Student: The target is an HPt domain-containing protein from Flavobacteriaceae: MGVYSIQKIDELSGGDADFALSIIQVFLEETPQDMYSLEQAIAAENHTLIYQAAHKIKPNVDLLGMVRTHQLILGIEQQGRSNGDLQQIRSDFAESKELLAKAMEQIKVDYKLD

The starting binder is an antibody Fv, numbered sequentially along each chain: VH: QVQLVQSGAEVKKPGSSVKVSCKASGGSIFDFILSWVRQAPGQGLEWMGWIFPIMRLTNYAQKFQGRVIITADESSNTAYMELNSLKSEDTAVYYCAKSNKFYYDEETKRYILLLHIWGQGTMVTVSS VL: DIVLTQTPLSLPVSLGDQASISCRSSQSLDDSDGYNVLHWYLQKPGQSPKLLIYKTSNRLSGVPDRFSGSGSGTDFTLKISRVEAEDLGVYFCSQKGRGPRYTFGAGTKLELK

The predicted pose of the binder on its target:
Amino acid sequence: MGVYSIQKIDELSGGDADFALSIIQVFLEETPQDMYSLEQAIAAENHTLIYQAAHKIKPNVDLLGMVRTHQLILGIEQQGRSNGDLQQIRSDFAESKELLAKAMEQIKVDYKLD
Amino acid sequence: QVQLVQSGAEVKKPGSSVKVSCKASGGSIFDFILSWVRQAPGQGLEWMGWIFPIMRLTNYAQKFQGRVIITADESSNTAYMELNSLKSEDTAVYYCAKSNKFYYDEETKRYILLLHIWGQGTMVTVSS
Amino acid sequence: DIVLTQTPLSLPVSLGDQASISCRSSQSLDDSDGYNVLHWYLQKPGQSPKLLIYKTSNRLSGVPDRFSGSGSGTDFTLKISRVEAEDLGVYFCSQKGRGPRYTFGAGTKLELK
Repeated sequence: MGVYSIQKIDELSGGDADFALSIIQVFLEETPQDMYSLEQAIAAENHTLIYQAAHKIKPNVDLLGMVRTHQLILGIEQQGRSNGDLQQIRSDFAESKELLAKAMEQIKVDYKLD
Repeated sequence: QVQLVQSGAEVKKPGSSVKVSCKASGGSIFDFILSWVRQAPGQGLEWMGWIFPIMRLTNYAQKFQGRVIITADESSNTAYMELNSLKSEDTAVYYCAKSNKFYYDEETKRYILLLHIWGQGTMVTVSS
Repeated sequence: DIVLTQTPLSLPVSLGDQASISCRSSQSLDDSDGYNVLHWYLQKPGQSPKLLIYKTSNRLSGVPDRFSGSGSGTDFTLKISRVEAEDLGVYFCSQKGRGPRYTFGAGTKLELK
């Protein structure tokens, strides 16, 4: 059904639709840039930058109820902190990128955004 | 329970800036919406703006747009309110206050959002 | 923006008196789709404001039952049936609109005659 949820946003805002829309717009605008930064950090095999980029994305996907994506980003963050397995990081990133793209497209349809 | 502790009183000259801090304990400042409200001596309360730190979203009252900057730092669990180009009428006590849900209202189908927890206030005096 | 107008601005009382404080909004709060909900705060001397009553009439836990709130539309009232010394201070009404803006009345100072 839905690949995201605004329930957390509604609880924080008291059901303020304009606030929820503001969060959605920031998410759609910033997430591609954040994922690009994570991709570049992975390509550079820089665990510190991987940690930092994943750490920035993590709360945003959690706020929008993207459970699997959140689990994948959390795993990438932990591997970045622990100088972990780059092959695992690449695999988790590829899946998270696909899931995020689907969620962002559904959000654009639901909120009639381009 | 979240508690908010603010920085100490400041005396400033007109045209300068002030940056007031608000440190949270008992919870992460990134978990809630935080507002800044001021009160000039003998006057009422005046909302200045809020921050939602997770998304780095801010909103400022029109009166303060262009002069106020509200920020938050996750590592120190502290929010900041900076007010620039100070004038004597900016002399006030400045409060940070937590905005959060309180109660789900079945009638309106909305959570009631309140300024529920307040810092102790920071007196800022602007004088020549 | 919604303007909240409180009357009176100063309310001198003797202990044991009834007190009544009015808050009038510039727009009906009934027409706000539930976003503009009216609340009352008490600010005692030297302290930060504290929530007293939320959504017009609901007392926060620990608030004595001598406090009551009422109203609808544009007219709201806070009443204290028997004023005690601990009730002295400044009372503010407040609301949050559909957007992120909070508004406050100018306050009513409840003080001894």

How does it sit on the target?

Tutor: Every structure and binding change here is a computational prediction, not an observation. The Fv lies against a mostly helical surface. VH F52, in CDR-H2, nestles among target L12, F19, I23 and L63, with VH I54, M55 and L57 covering neighbouring residues. CDR-H3 meets target E11 and S13, and VL Y35 hydrogen-bonds to the backbone of target G15.

Student: Is VH Y111L/VL G99R worth synthesizing if I want tighter binding?

Tutor: No, it is predicted to bind far worse than the starting design. Originally, the CDR-H3 tyrosine rests against target E11 and the CDR-L3 glycine grazes target D16. The mutant cannot be placed reliably, so its contacts offer no explanation.

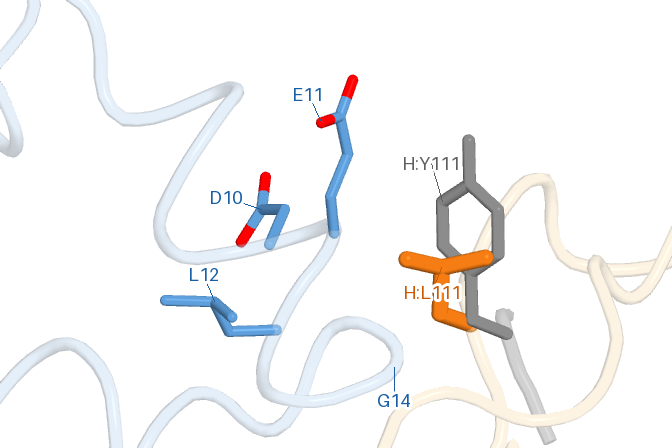
VH Y111L near target D10, E11, L12 and G14, with the old side chain gray, the new one orange and target residues blue. Here and below, any dashes link polar atoms that lie close in one sampled model; the discussion ignores those that don't recur across predictions.

Student: Does VH L57W/VL R98Y improve complementarity?

Tutor: No, modelled binding worsens greatly. VH L57 lies against target S22 and I23, while VL R98 only brushes target D16. Tryptophan may be too bulky against that helix, but with an uncertain pose and two swaps, that is conjecture.

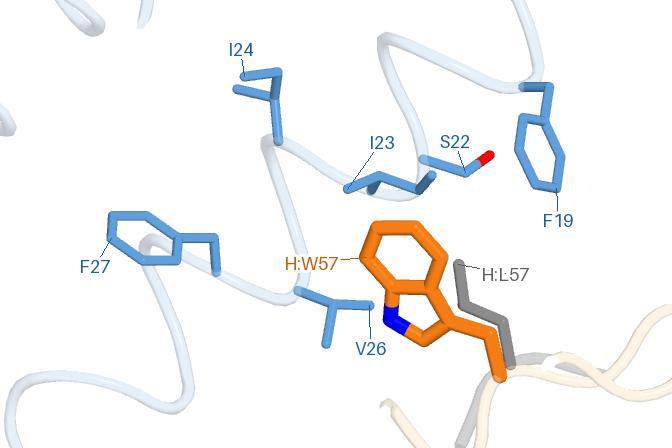
VH L57W, overlaid on the earlier pose, with target F19, S22, I23, I24, V26 and F27.

Student: Would VH L57N/VL G97N be expected to raise or lower binding?

Tutor: Lower it sharply, by this prediction. No dependable pose emerges. Polar asparagine may be a poor substitute for leucine beside target I23. VL G97 has no lasting target contact, though replacing a glycine could alter the shape of CDR-L3.

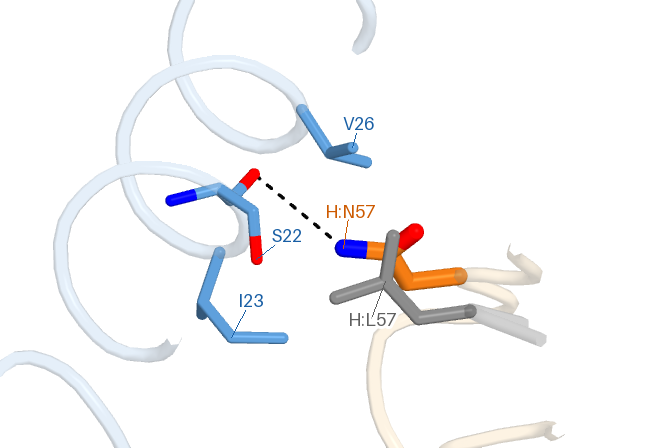
VH L57N beside target S22, I23 and V26.

Student: Would VH F52M/Y111W hurt the binder's grip?

Tutor: Yes, the predicted grip is far weaker. Flexible methionine replaces the ring amid target L12, F19, I23 and L63, and a larger ring replaces the tyrosine on target E11. Either might spoil the fit, but the new arrangement is too uncertain to tell.

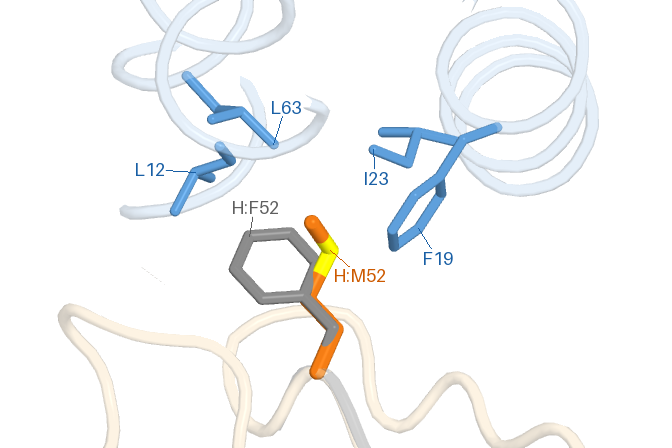
VH F52M among target L12, F19, I23 and L63.

Student: How would you characterise VH F52W/Y111L?

Tutor: Strongly unfavourable for computed binding, again without a trustworthy pose. Tryptophan might crowd the hydrophobic patch that holds VH F52. However, VH Y111L has now appeared in two poor mutants, so it could equally be responsible. The starting design remains the best design so far.

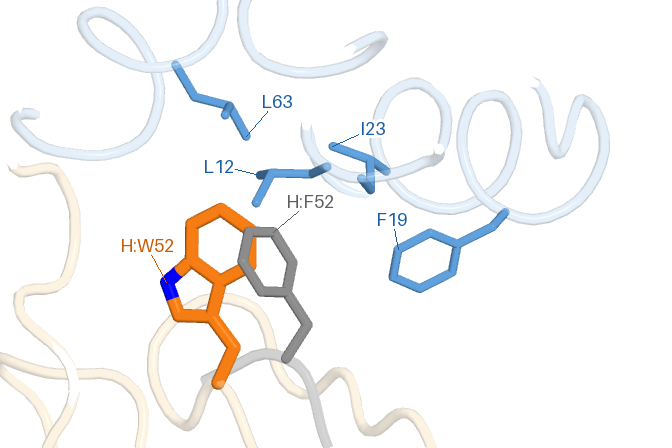
VH F52W among target L12, F19, I23 and L63.

Student: If VH F102D/VL D31R were made, would it lose grip?

Tutor: No, its grip is expected to tighten greatly, and both swaps carry forward. Neither position, in CDR-H3 and CDR-L1 respectively, keeps contact with the target before or after. Elsewhere, VH K101 loses its packing and salt bridge with target E11, VH Y104 packs against and hydrogen-bonds to that glutamate, and VH R110 reaches target D10. This suggests an indirect benefit through CDR-H3 settling differently, though neither swap can be credited alone.

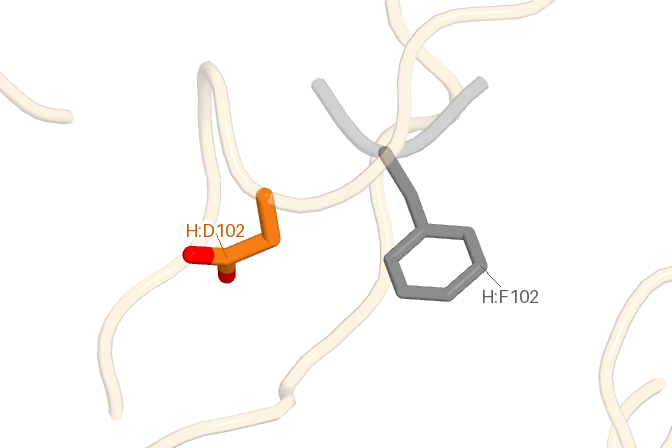
VH F102D, with the old binder overlaid on the new pose and no target residue near enough to draw.

Student: Is VL G99K/P100K worth making for tighter binding?

Tutor: No, it is predicted to bind worse than the best design so far. VL K99 keeps the glycine's backbone hydrogen bond to target D16 and adds contact with D18. VL K100 touches target F19, as the proline does, and adds a backbone bond to D16. Lysines look well suited to those aspartates, but CDR-H3 reverts: VH K101 regains target E11, while VH Y104 and R110 lose their new contacts. That may outweigh the local gains.

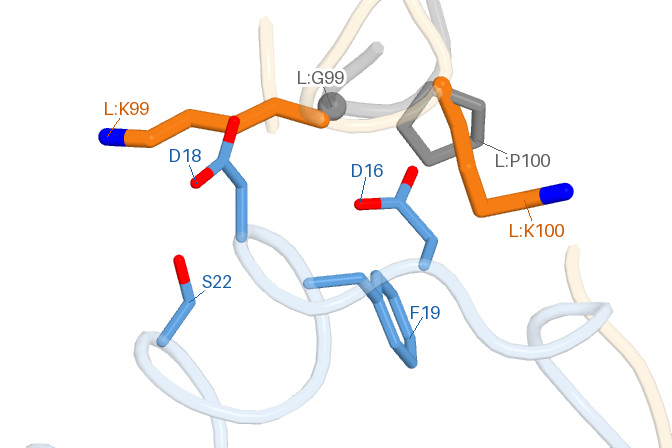
VL G99K/P100K with target D16, D18, F19 and S22.

Student: Does VH Y104E/VL D33N make the surfaces fit better?

Tutor: No, predicted binding is far worse. VH Y104's packing and hydrogen bond with target E11 vanish, as does VL D33's faint contact with target G14 and G15. The pose shifts, with VH W50 moving from target F19 to I23 and V26. Replacing a partner of target E11 with another negative charge plausibly contributes.

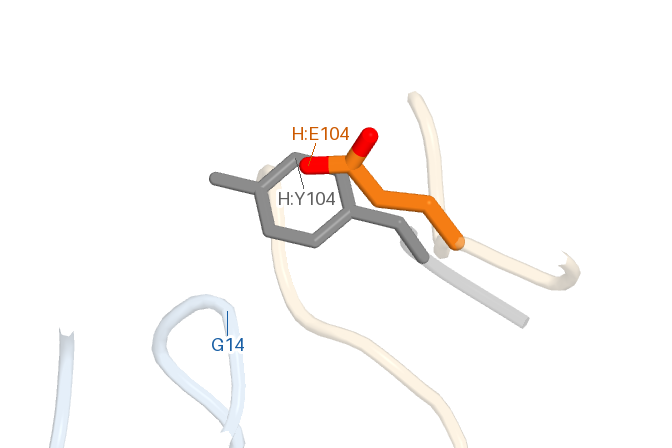
VH Y104E near target G14, with the old binder overlaid on the new pose.

Student: Should VH I54L/VL P100L raise or lower binding?

Tutor: The prediction is that it raises it, making this the best design so far. VH L54 keeps target P59 and also reaches L63. VL L100 keeps target F19, adds S13 and D16, and hydrogen-bonds to D16 through its backbone, which has an amide hydrogen that proline lacks. Lysine makes that bond too, in a weaker mutant, so broader nonpolar packing seems the likelier explanation. The gain comes despite lost hydrogen bonds from VH E74 to target H55 and VH Y104 to target E11.

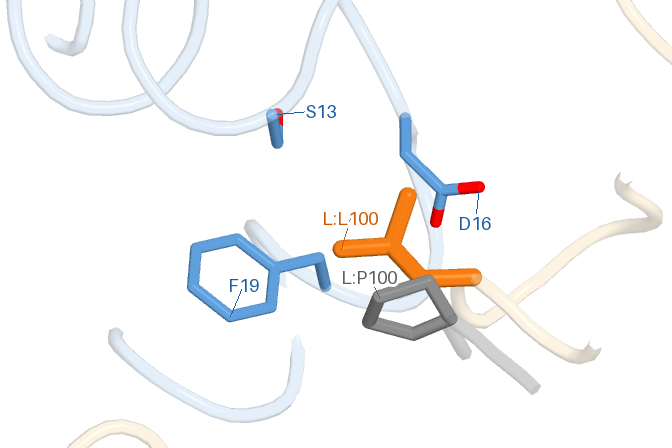
VL P100L beside target S13, D16 and F19.

Student: Would VL Y35H/R98K weaken the grip?

Tutor: No, modelled binding holds about steady, and the swaps are not kept. Histidine stays against target D16, trading tyrosine's hydrogen bond to the target A17 backbone for one to D16. VL R98 by now has a salt bridge to target D18, whereas lysine only skims D16 and D18. These exact polar pairings appear negotiable.

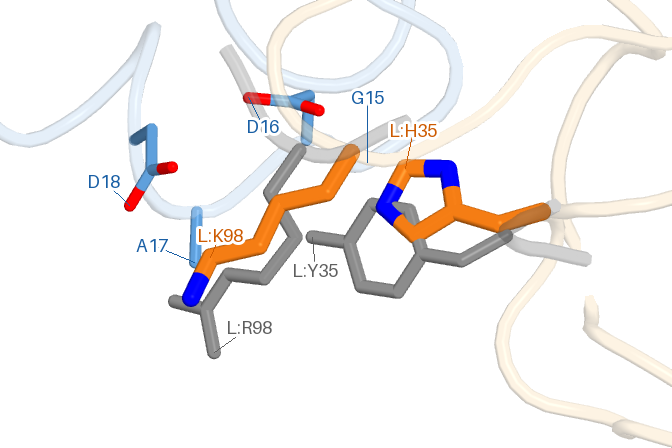
VL Y35H/R98K with target G15, D16, A17 and D18.

Student: What is the effect of VH L113F/VL G97P?

Tutor: Very unfavourable for predicted binding. Phenylalanine adds target L12 to leucine's contacts with S13 and G14, while proline, like glycine, hardly meets target D16. Although CDR-H3 gains polar contacts, VH I33 loses target L12, and VH F52 loses target I23 and L63. The larger ring or the stiffer loop may be prying the hydrophobic centre apart.

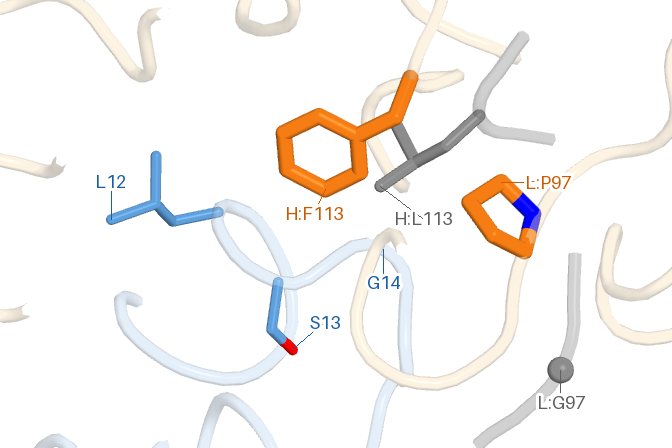
VH L113F/VL G97P with target L12, S13 and G14.

Student: Would a binder carrying VH F52Y/VL R98Q lose its hold?

Tutor: No, its expected hold is about the same, so neither swap is adopted. Tyrosine retains phenylalanine's contacts with target L12, F19, I23 and L63. Set beside the methionine and tryptophan mutants, this suggests that a six-membered aromatic ring suits the site. Glutamine gives up the salt bridge to target D18, another hint that it is dispensable.

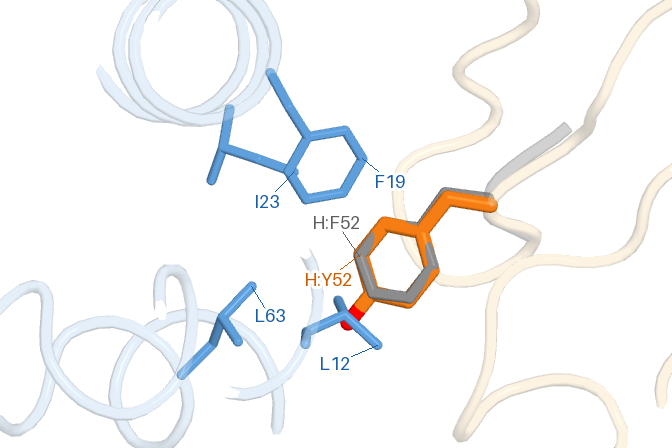
VH F52Y among target L12, F19, I23 and L63.

Student: For tighter binding, would you synthesize VH R56W/VL G99S?

Tutor: Probably not; predicted binding looks unchanged. VH R56 forms a salt bridge with target E30 but also sits near the positively charged target K56, and tryptophan engages neither. Serine preserves the backbone bond to target D16 and adds a hydrogen bond to D18. These changes may be small or may cancel, and the best design so far stands.

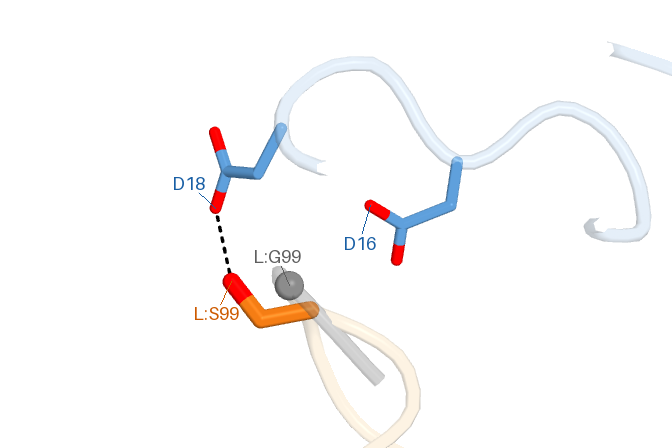
VL G99S beside target D16 and D18.

Student: Does VH R56E/L114V improve the match with the target?

Tutor: Yes, computed binding improves, and both swaps are kept. Glutamate makes no persistent target contact, nor does either residue at VH 114 in CDR-H3, so direct contacts do not explain the gain. Tryptophan also removes the repulsion from target K56, without a net benefit in its mutant. Perhaps a negative charge adds longer-range attraction to that lysine, or perhaps valine helps shape its loop.

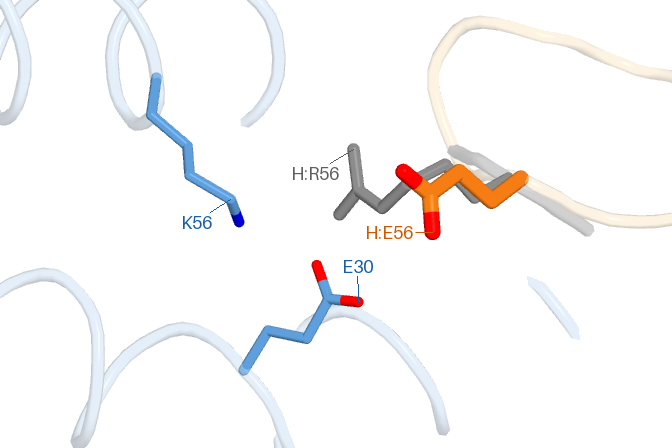
VH R56E with target E30 and K56.

Student: Against the best design so far, would VH L57I/Y111F raise or lower binding?

Tutor: Neither; it is predicted to bind about equally and is set aside. Isoleucine keeps target S22 and I23 and adds V26, while phenylalanine rests on target E11 as tyrosine does. A similarly sized aliphatic residue seems sufficient at VH 57, and the hydroxyl at VH 111 seems unnecessary.

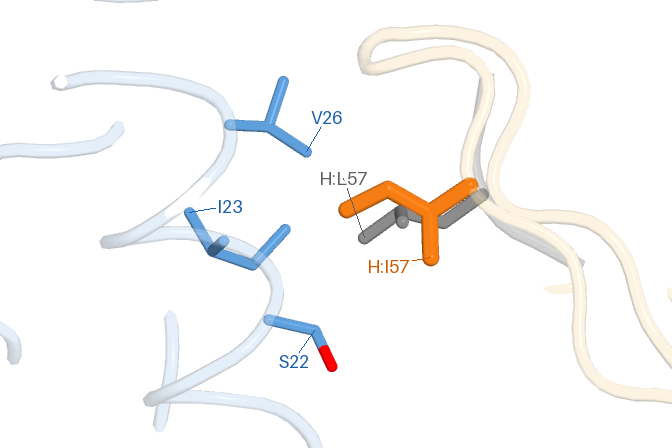
VH L57I beside target S22, I23 and V26.

Student: Would VL K96S/G97Y hurt the grip?

Tutor: Yes, it is expected to weaken it. The original CDR-L3 residues lightly touch target D16, the lysine also S13, and neither replacement keeps a regular contact. VL Y35 loses target D16 and A17, and VH M55 exchanges target F27 for N60. New CDR-H3 contacts with target L12 apparently do not compensate. The original pair may help position their neighbours.

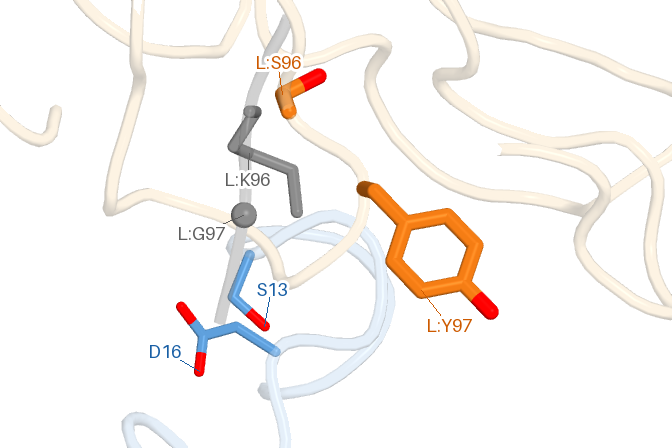
VL K96S/G97Y with target S13 and D16.

Student: Which design comes out best overall?

Tutor: The one carrying VH I54L/R56E/F102D/L114V and VL D31R/P100L. It has a confidently modelled interface and is predicted to bind far better than the start: VH: QVQLVQSGAEVKKPGSSVKVSCKASGGSIFDFILSWVRQAPGQGLEWMGWIFPLMELTNYAQKFQGRVIITADESSNTAYMELNSLKSEDTAVYYCAKSNKDYYDEETKRYILVLHIWGQGTMVTVSS VL: DIVLTQTPLSLPVSLGDQASISCRSSQSLDRSDGYNVLHWYLQKPGQSPKLLIYKTSNRLSGVPDRFSGSGSGTDFTLKISRVEAEDLGVYFCSQKGRGLRYTFGAGTKLELK

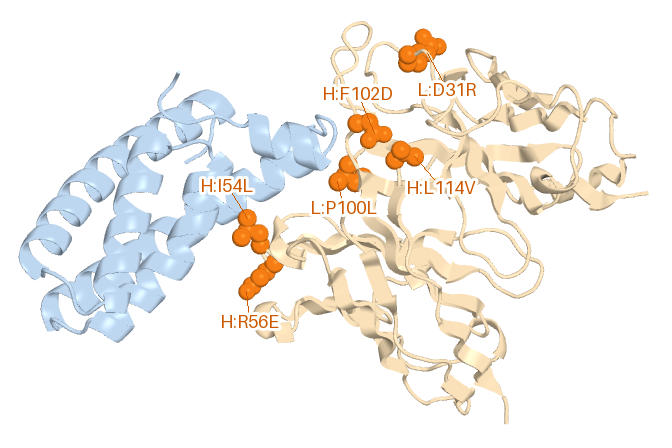
The whole final complex, with the target pale blue, the binder pale orange and side chains that differ from the start as orange spheres.

Student: So what does this target want from a binder?

Tutor: The predictions favour close hydrophobic cover of target L12, F19, I23 and L63 and their neighbours. VH I33, W50 and M55 supply it, together with phenylalanine or tyrosine at VH 52, leucine at VH 54, and leucine or isoleucine at VH 57. Alongside, they favour a six-membered ring at VH 111 against target E11, leucine at VH 113 against target L12 and S13, and leucine at VL 100 against target F19. Target D16 takes backbone hydrogen bonds from VL 99 and 100, with tyrosine or histidine at VL 35 beside it.

The favoured design also has acidic residues at VH 56 and 102, valine at VH 114 and arginine at VL 31, all without steady target contact. Since every swap comes paired, individual preferences remain inferences. With that caution, the predictions argue against large changes of size or polarity at VH 52, 57 and 111, an acid at VH 104, extra bulk at VH 113, paired lysines at VL 99 and 100, and replacing VL G97. Above all, they disfavour gaining contacts at the edge at the expense of the hydrophobic centre.